# Mutating a nanobody against a HicB family antitoxin

Our target was the type II toxin-antitoxin system HicB family antitoxin from Blautia obeum.

Target sequence: MNYCIMMKYSAKENCYIVTVPDLPGCMADGKSPNEAYENVKNVIQEWIDTAMAAGRTIPEPSFGQDNF

Starting nanobody, numbered sequentially along the chain: QVQLVESGGGLVQAGDSLRLACAASGITDSIRTMGWFRQAPGKEREYIARIIITRDKTYYADSVKGRYTISRDNAKNTAYLQMNSLKPEDTANYYCAATKSIIADDDEWYYAKWGQGTQVTVSS

Predicted starting complex, target first:
């Protein structure tokens, strides 16, 4: 899947937080950028699997896609 | 992969307290959020509470705020729901749910794994 991710450092939580604009509720964290990235890949896969099992439509990647 | 088993349900009187447990087993190291939902007969499943395991952050539905407390035991991969001042309207089947996401919303669709439920009956 070719979804855009957004990563921010949270000084308040002392961690990196990753969100996926096209997948509501898909969010991960990590102590390092690499850990947060690995975690969000797992969360994306779970999100998609859960939506498919429920018969829900999977959002197409749209955020930032038209600019590439 | 991951199995969730609820326990601690039963028949109690109005005003009593009850503590539910949700034990997670299997490949649990990726679970980030655990939550509780309930379903009364003839009603839709209702969000109750959730805990973000890595941050010990808790969230509650307005209907139970102040009466229920969600917590966890790090060593046992177990989430708890302490229910105080129980009312007959709290009678329901209580379900535990889990997801790898750290912001599993109050919508049940975001939770990938579910337990079988434990019945709580509060008599007047």
């Amino acid at each position: 899947m070719n979804y855009c991710i957004m990563m921010k450092y949270s000084a308040k939580e002392n961690c990196y937080i990753v969100t996926v604009p096209d997948l509501p509720g898909c969010m991960a964290d990590g102590k390092s950028p690499n850990e947060a990235y690995e975690n969000v890949k797992n969360v994306i896969q779970e999100w998609i699997d859960t939506a498919m099992a429920a018969g829900r439509t999977i959002p197409e990647p749209s955020f930032g896609q038209d600019n590439f | 992969q991951v199995q969730l088993v609820e326990s601690g349900g039963g028949l109690v009187q109005a005003g009593d307290s009850l503590r539910l447990a949700c034990a997670a087993s299997g490949i649990t190291d990726s679970i980030r959020t655990m939550g509780w939902f309930r379903q009364a007969p003839g009603k839709e499943r209702e969000y109750i509470a959730r805990i973000i395991i890595t941050r010990d952050k808790t969230y509650y539905a307005d209907s139970v705020k102040g009466r229920y407390t969600i917590s966890r035991d790090n060593a046992k991969n177990t989430a708890y729901l302490q229910m105080n001042s129980l009312k007959p309207e709290d009678t329901a089947n209580y379900y535990c749910a889990a997801t790898k996401s750290i912001i599993a919303d109050d919508d049940e669709w975001y939770y990938a794994k579910w337990g079988q439920g434990t019945q709580v009956t509060v008599s007047s």

All the structures and effects that follow were predicted by computation, not measured.

## I103T and A112Y

I103T with A112Y, both in CDR3: a far worse predicted binder. In the parent, meaning the best design so far, Ile103 grazed target Gly25 and Ala112 rested against target Glu46. The variant could not be placed reliably on the target. Tyrosine may have been too bulky beside the target helix, but either mutation could have been responsible.

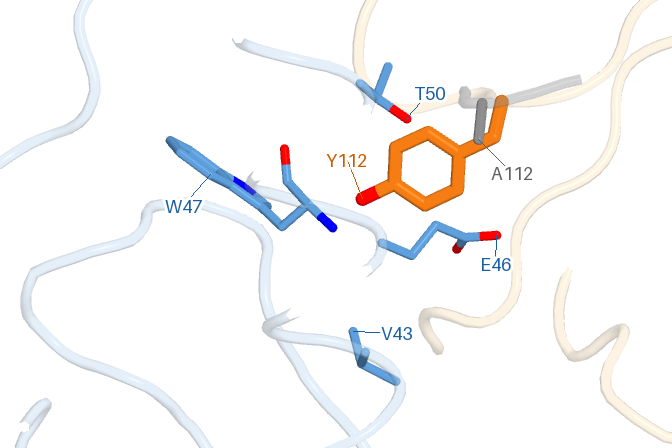
A112Y, with the old side chain in gray, the new one in orange, and target Val43, Glu46, Trp47 and Thr50 in blue. Throughout, dashed lines are the polar contacts of just the one model drawn; some don't hold up in repeat predictions, and the text doesn't count them.

## T54V

For the T54V variant, the predicted strength of binding shrank. In CDR2, Thr54 had only brushed target Asp29, whereas valine pressed against it. Binder Arg32 gained a salt bridge to that aspartate, and binder Tyr110 lost its packing against target Gly25. A nonpolar side chain was perhaps a poor neighbor for a carboxylate.

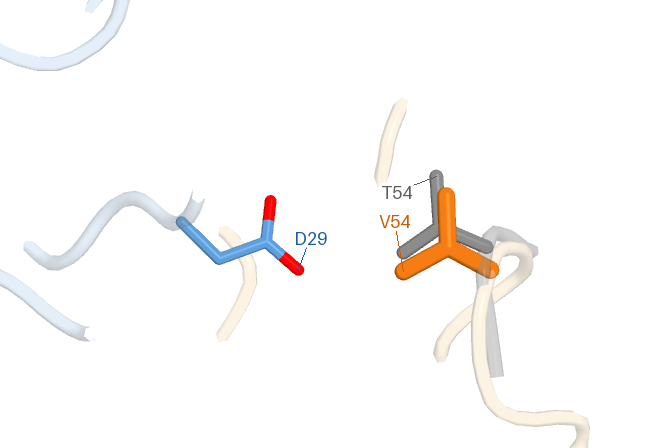
T54V beside target Asp29.

## S101F and W109H

The variant with S101F and W109H was predicted to bind the target far worse. In the parent's CDR3, Ser101 hydrogen-bonded to the backbone of target Gly25 and Met27, and Trp109 lay against target Arg56. No trustworthy arrangement emerged afterward. Crowding at 101 and a smaller ring at 109 were both plausible causes.

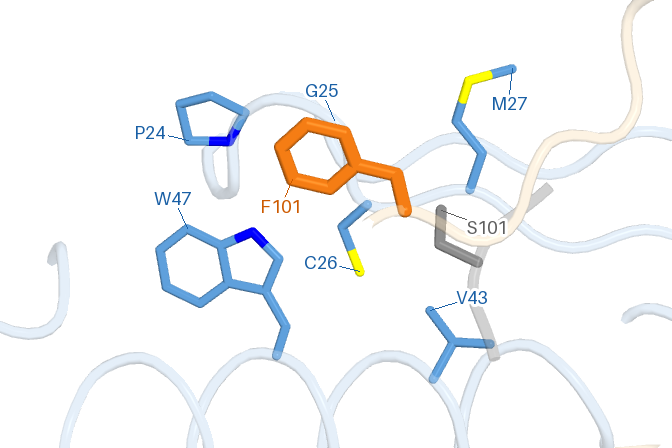
S101F among target Pro24, Gly25, Cys26, Met27, Val43 and Trp47.

## I103V

With I103V, the modelled complex seemed just as tightly bound. Isoleucine had only skimmed target Gly25, and the shorter valine made no consistent contact, so that touch apparently mattered little. The parent stayed as it was.

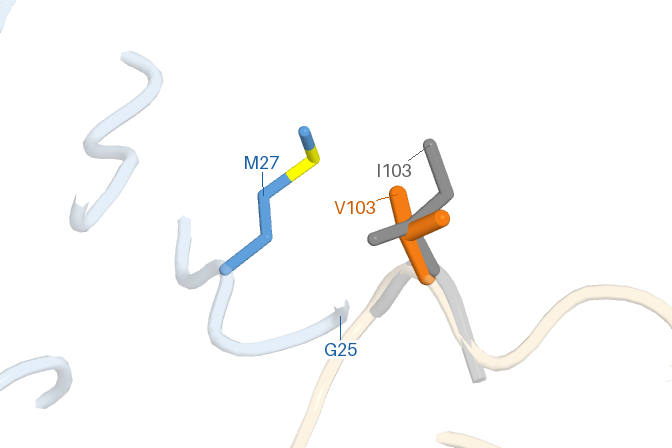
I103V near target Gly25 and Met27.

## Y110I and Y111R

Y110I with Y111R: a much worse binder in the prediction. In CDR3, Tyr110 had covered target Pro24 and Gly25, while Tyr111 just reached target Thr50. With both rings gone, the nanobody had no dependable placement, and the two effects could not be separated.

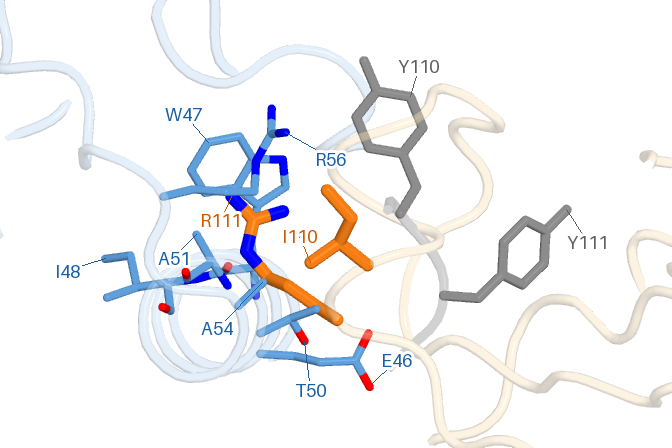
Y110I and Y111R laid onto the parent's pose, with target Glu46, Trp47, Thr50, Ala51 and Arg56.

## S101A

For the S101A variant, the computed strength of binding grew. Alanine gave up serine's hydrogen bonds to the target backbone and lightly touched target Met27, Val43 and Glu46. Elsewhere, binder Trp109 gained packing on target Trp47 and a backbone hydrogen bond to target Thr50. Binder Arg32 formed a salt bridge with target Asp29, while binder Tyr110 stopped packing against target Pro24.

Why might losing hydrogen bonds have helped? A small nonpolar group may have suited this partly hydrophobic spot and let the loop settle better. This variant became the parent.

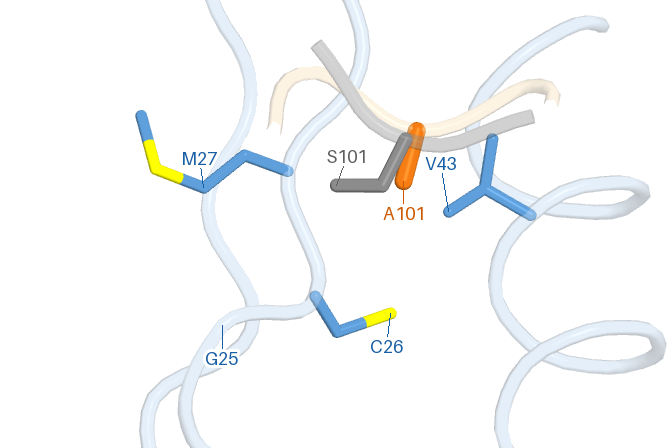
S101A with target Gly25, Cys26, Met27 and Val43.

## I102N and Y110L

The variant with I102N and Y110L was expected to bind the target much worse. Binder Ile102 had lain along the target strand from Met27 to Asp29, pairing backbone to backbone with Met27. Binder Tyr110 had hydrogen-bonded to the backbone of target Pro24 and leaned on target Gly25 and Trp47. The new complex was too uncertain to read, though lost hydrophobic contact at 102 or a lost hydrogen bond at 110 could have contributed.

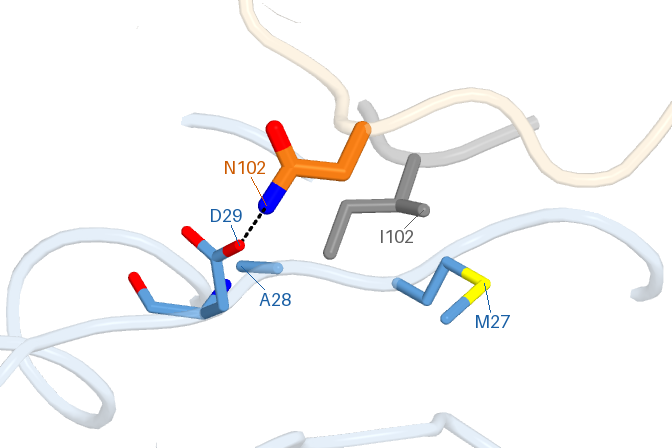
I102N alongside target Met27, Ala28 and Asp29.

## A104K and Y110R

With A104K and Y110R, the predicted complex seemed more tightly bound. In CDR3, Ala104 had scarcely reached target Met27, and the longer lysine packed against it. Binder Arg110 kept tyrosine's contact with target Trp47, but hydrogen-bonded to the target backbone at Gly25 instead of Pro24.

Arginine probably fitted because it could both lie against a ring and donate a hydrogen bond. Still, the credit belonged to the pair, and both mutations joined S101A in the parent.

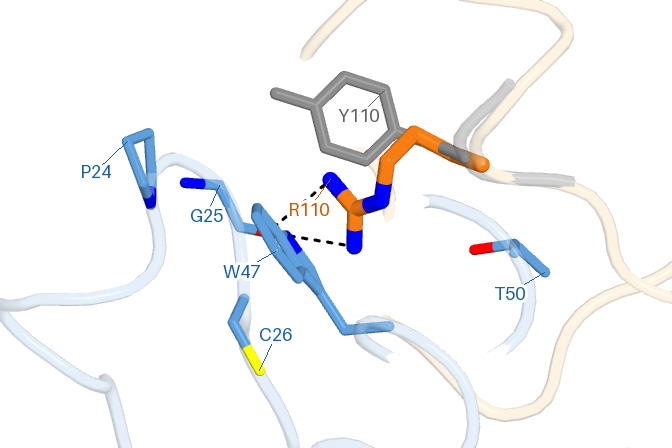
Y110R with target Pro24, Gly25, Cys26, Trp47 and Thr50.

## R110A

R110A: a far worse binder, as modelled. Alanine kept neither the hydrogen bond to target Gly25 nor the contact with target Trp47. Next door, binder Trp109 lost its hold on target Thr50 and Ala51. This single mutation suggested that arginine both gripped the target and steadied its neighbor.

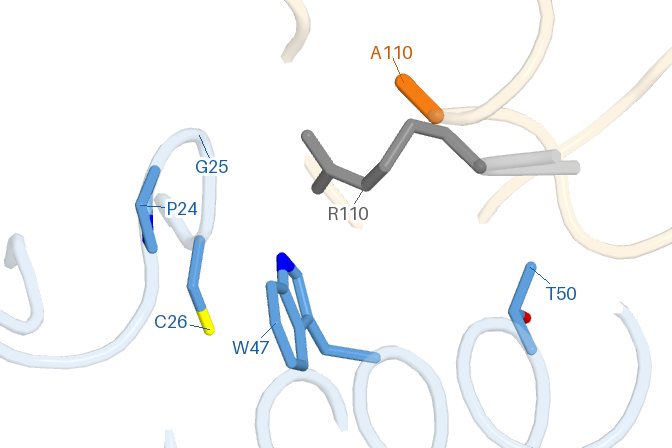
R110A facing target Pro24, Gly25, Cys26, Trp47 and Thr50.

## R110L and A112E

For the variant with R110L and A112E, predicted binding strength fell sharply, and no convincing complex formed. Leucine could not supply arginine's hydrogen bond to target Gly25, and glutamate put a negative charge where binder Ala112 had met target Glu46. Either might have been costly.

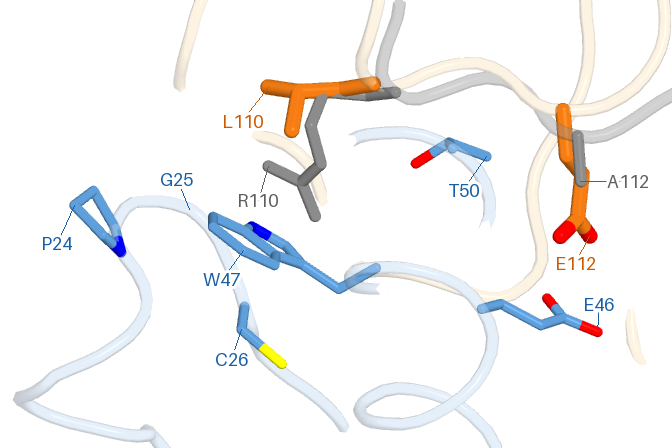
R110L and A112E with target Pro24, Gly25, Cys26, Glu46, Trp47 and Thr50.

## W109E

The W109E variant was predicted to bind the target worse. Tryptophan had spanned target Trp47, Thr50, Ala51 and Arg56. Glutamate kept only Arg56, adding a salt bridge to it, while binder Arg110 traded its hydrogen bond to target Gly25 for simple packing. The charge pair apparently could not replace a broad aromatic surface.

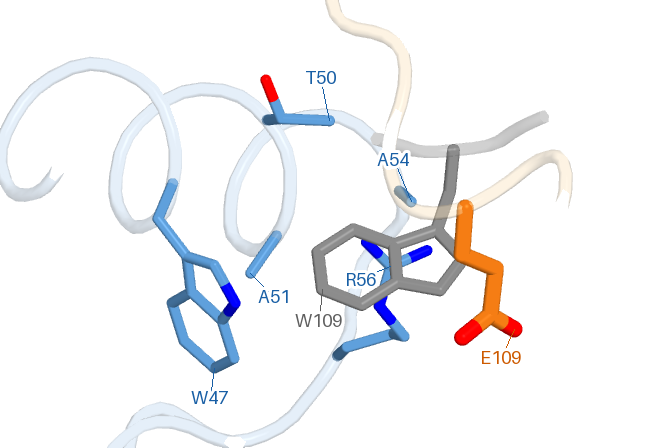
W109E near target Trp47, Thr50, Ala51, Ala54 and Arg56.

## K57M and A101L

With K57M and A101L, the modelled complex seemed far more loosely bound, and its geometry was unreliable. Methionine removed the charge that had paired CDR2 Lys57 with target Glu13. Leucine added bulk where binder Ala101 sat among target Met27, Val43 and Glu46. That echoed the earlier phenylalanine, although neither large residue was tested alone.

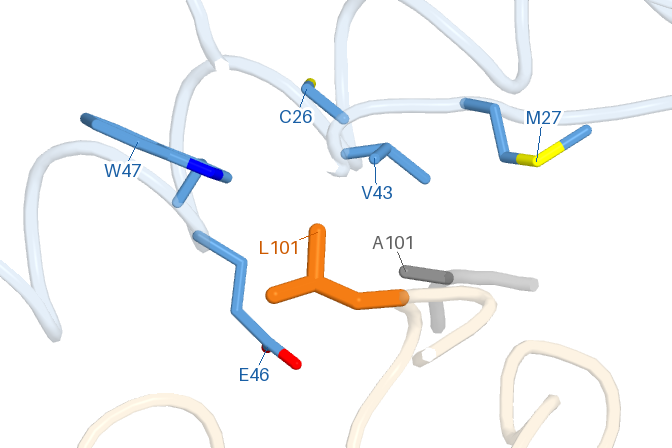
A101L among target Cys26, Met27, Val43, Glu46 and Trp47.

## R32K

R32K, in CDR1: essentially no change in predicted binding. The salt bridge to target Asp29 gave way to glancing contacts with target Asp29, Glu35 and Asn39, and binder Ala101 settled against target Val43. The bridge looked dispensable, but the parent kept its arginine.

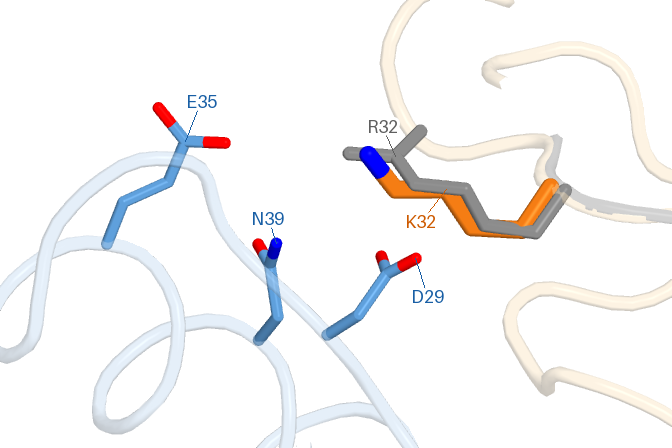
R32K with target Asp29, Glu35 and Asn39.

## T99Q and K100Y

For the variant with T99Q and K100Y, the expected strength of binding dropped steeply. Both CDR3 positions had held target Glu46, Thr99 through a hydrogen bond and Lys100 through packing and a backbone hydrogen bond. Bulkier residues may have disrupted that fit, but there was no credible structure to confirm it.

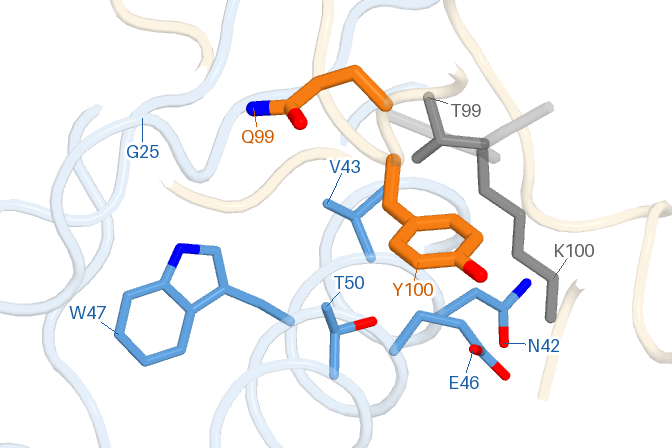
T99Q and K100Y with target Gly25, Asn42, Val43, Glu46, Trp47 and Thr50.

## R32L

The R32L variant was computed to bind the target worse. Leucine lost the salt bridge to target Asp29 and rested on target Ala28, while binder Lys100 and Ala101 gained packing on target Asn42 and Val43, respectively. Lysine had lost the same bridge harmlessly, so the likelier trouble was a sizable hydrophobic group in polar surroundings.

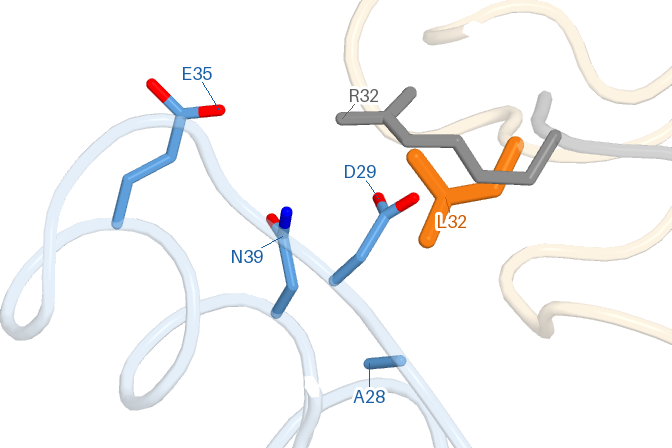
R32L beside target Ala28, Asp29, Glu35 and Asn39.

## T99S and I102P

With T99S and I102P, the predicted complex seemed about as tightly bound. Serine preserved the hydrogen bond to target Glu46. Proline, having no amide hydrogen, lost the backbone pairing with target Met27. It also let go of target Asp29 but still covered Met27 and Ala28, and binder Ala101 gained packing on target Val43. The packing may have been enough, and the parent was retained.

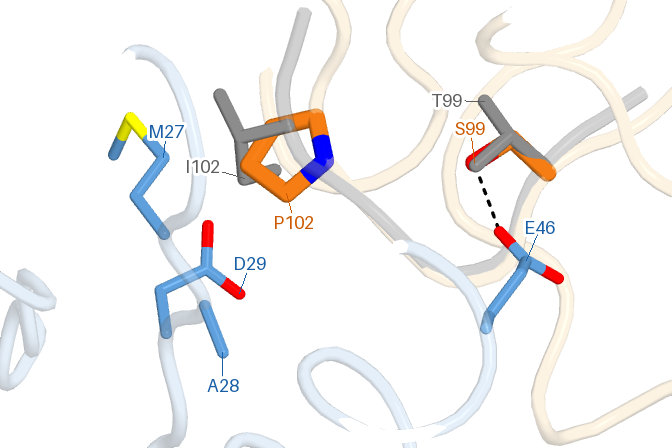
T99S and I102P with target Met27, Ala28, Asp29 and Glu46.

## R32T

R32T: no real change in modelled binding. Threonine made no lasting contact with the target, and binder Ala101 again packed against target Val43. Once more the bridge to target Asp29 seemed optional. The mutation was not carried forward.

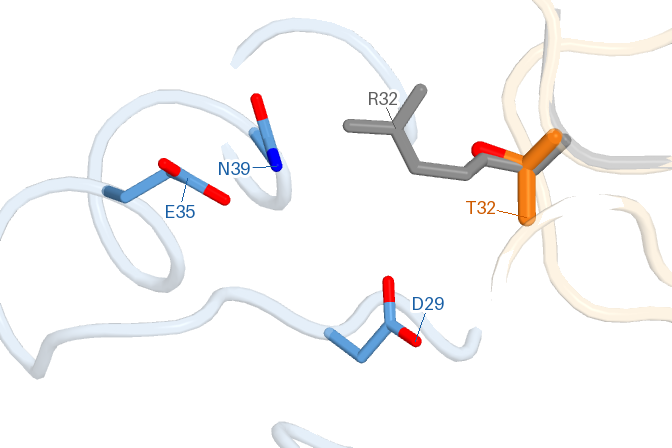
R32T with target Asp29, Glu35 and Asn39.

## T99N

For the T99N variant, the predicted strength of binding shrank. Like threonine, asparagine hydrogen-bonded to target Glu46, and it packed there too. Binder Ala101 even gained packing on target Val43 and a backbone hydrogen bond to target Glu46. The contacts did not explain this loss.

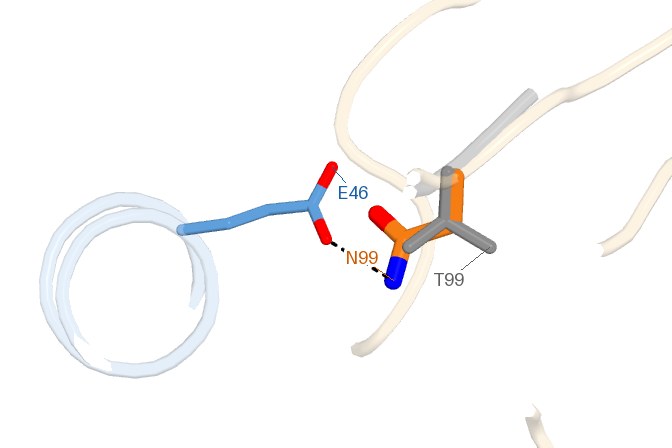
T99N beside target Glu46.

## S101A, A104K and Y110R together

The best design carried S101A, A104K and Y110R. It was predicted to bind far better than the starting nanobody, with a confidently modelled interface.

Final sequence: QVQLVESGGGLVQAGDSLRLACAASGITDSIRTMGWFRQAPGKEREYIARIIITRDKTYYADSVKGRYTISRDNAKNTAYLQMNSLKPEDTANYYCAATKAIIKDDDEWRYAKWGQGTQVTVSS

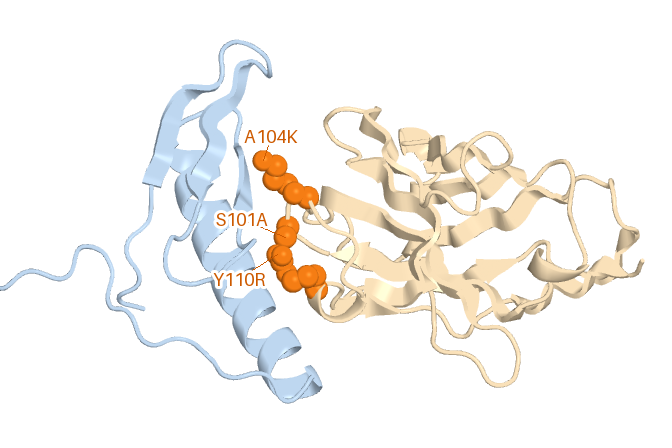
The whole final complex, with the target in pale blue, the binder in pale orange, and the S101A, A104K and Y110R side chains as orange spheres.

So what did this target want? The predictions favored an interface carried mainly by CDR3: a small alanine at 101, a broad tryptophan at 109 against the target helix, and an arginine at 110 reaching target Gly25 and Trp47. Nonpolar packing at 102 and the lysine at 104 covered the target strand around Met27. A small hydroxyl-bearing residue at 99 met target Glu46, along with binder Lys100 and Ala112.

Outside that loop, the binder's positive Arg55 and Lys57 paired with target Glu13, and Arg55 also with target Asp29, though neither was tested in isolation. Binder position 32 accepted arginine, lysine or threonine.

The predictions argued against valine at 54 or leucine at 32 near target Asp29, and against asparagine at 99, glutamate at 109 or alanine at 110. More tentatively, since the evidence came from paired mutations, they also disfavored bulky residues at 101, tyrosine at 100, and bulk or negative charge at 112.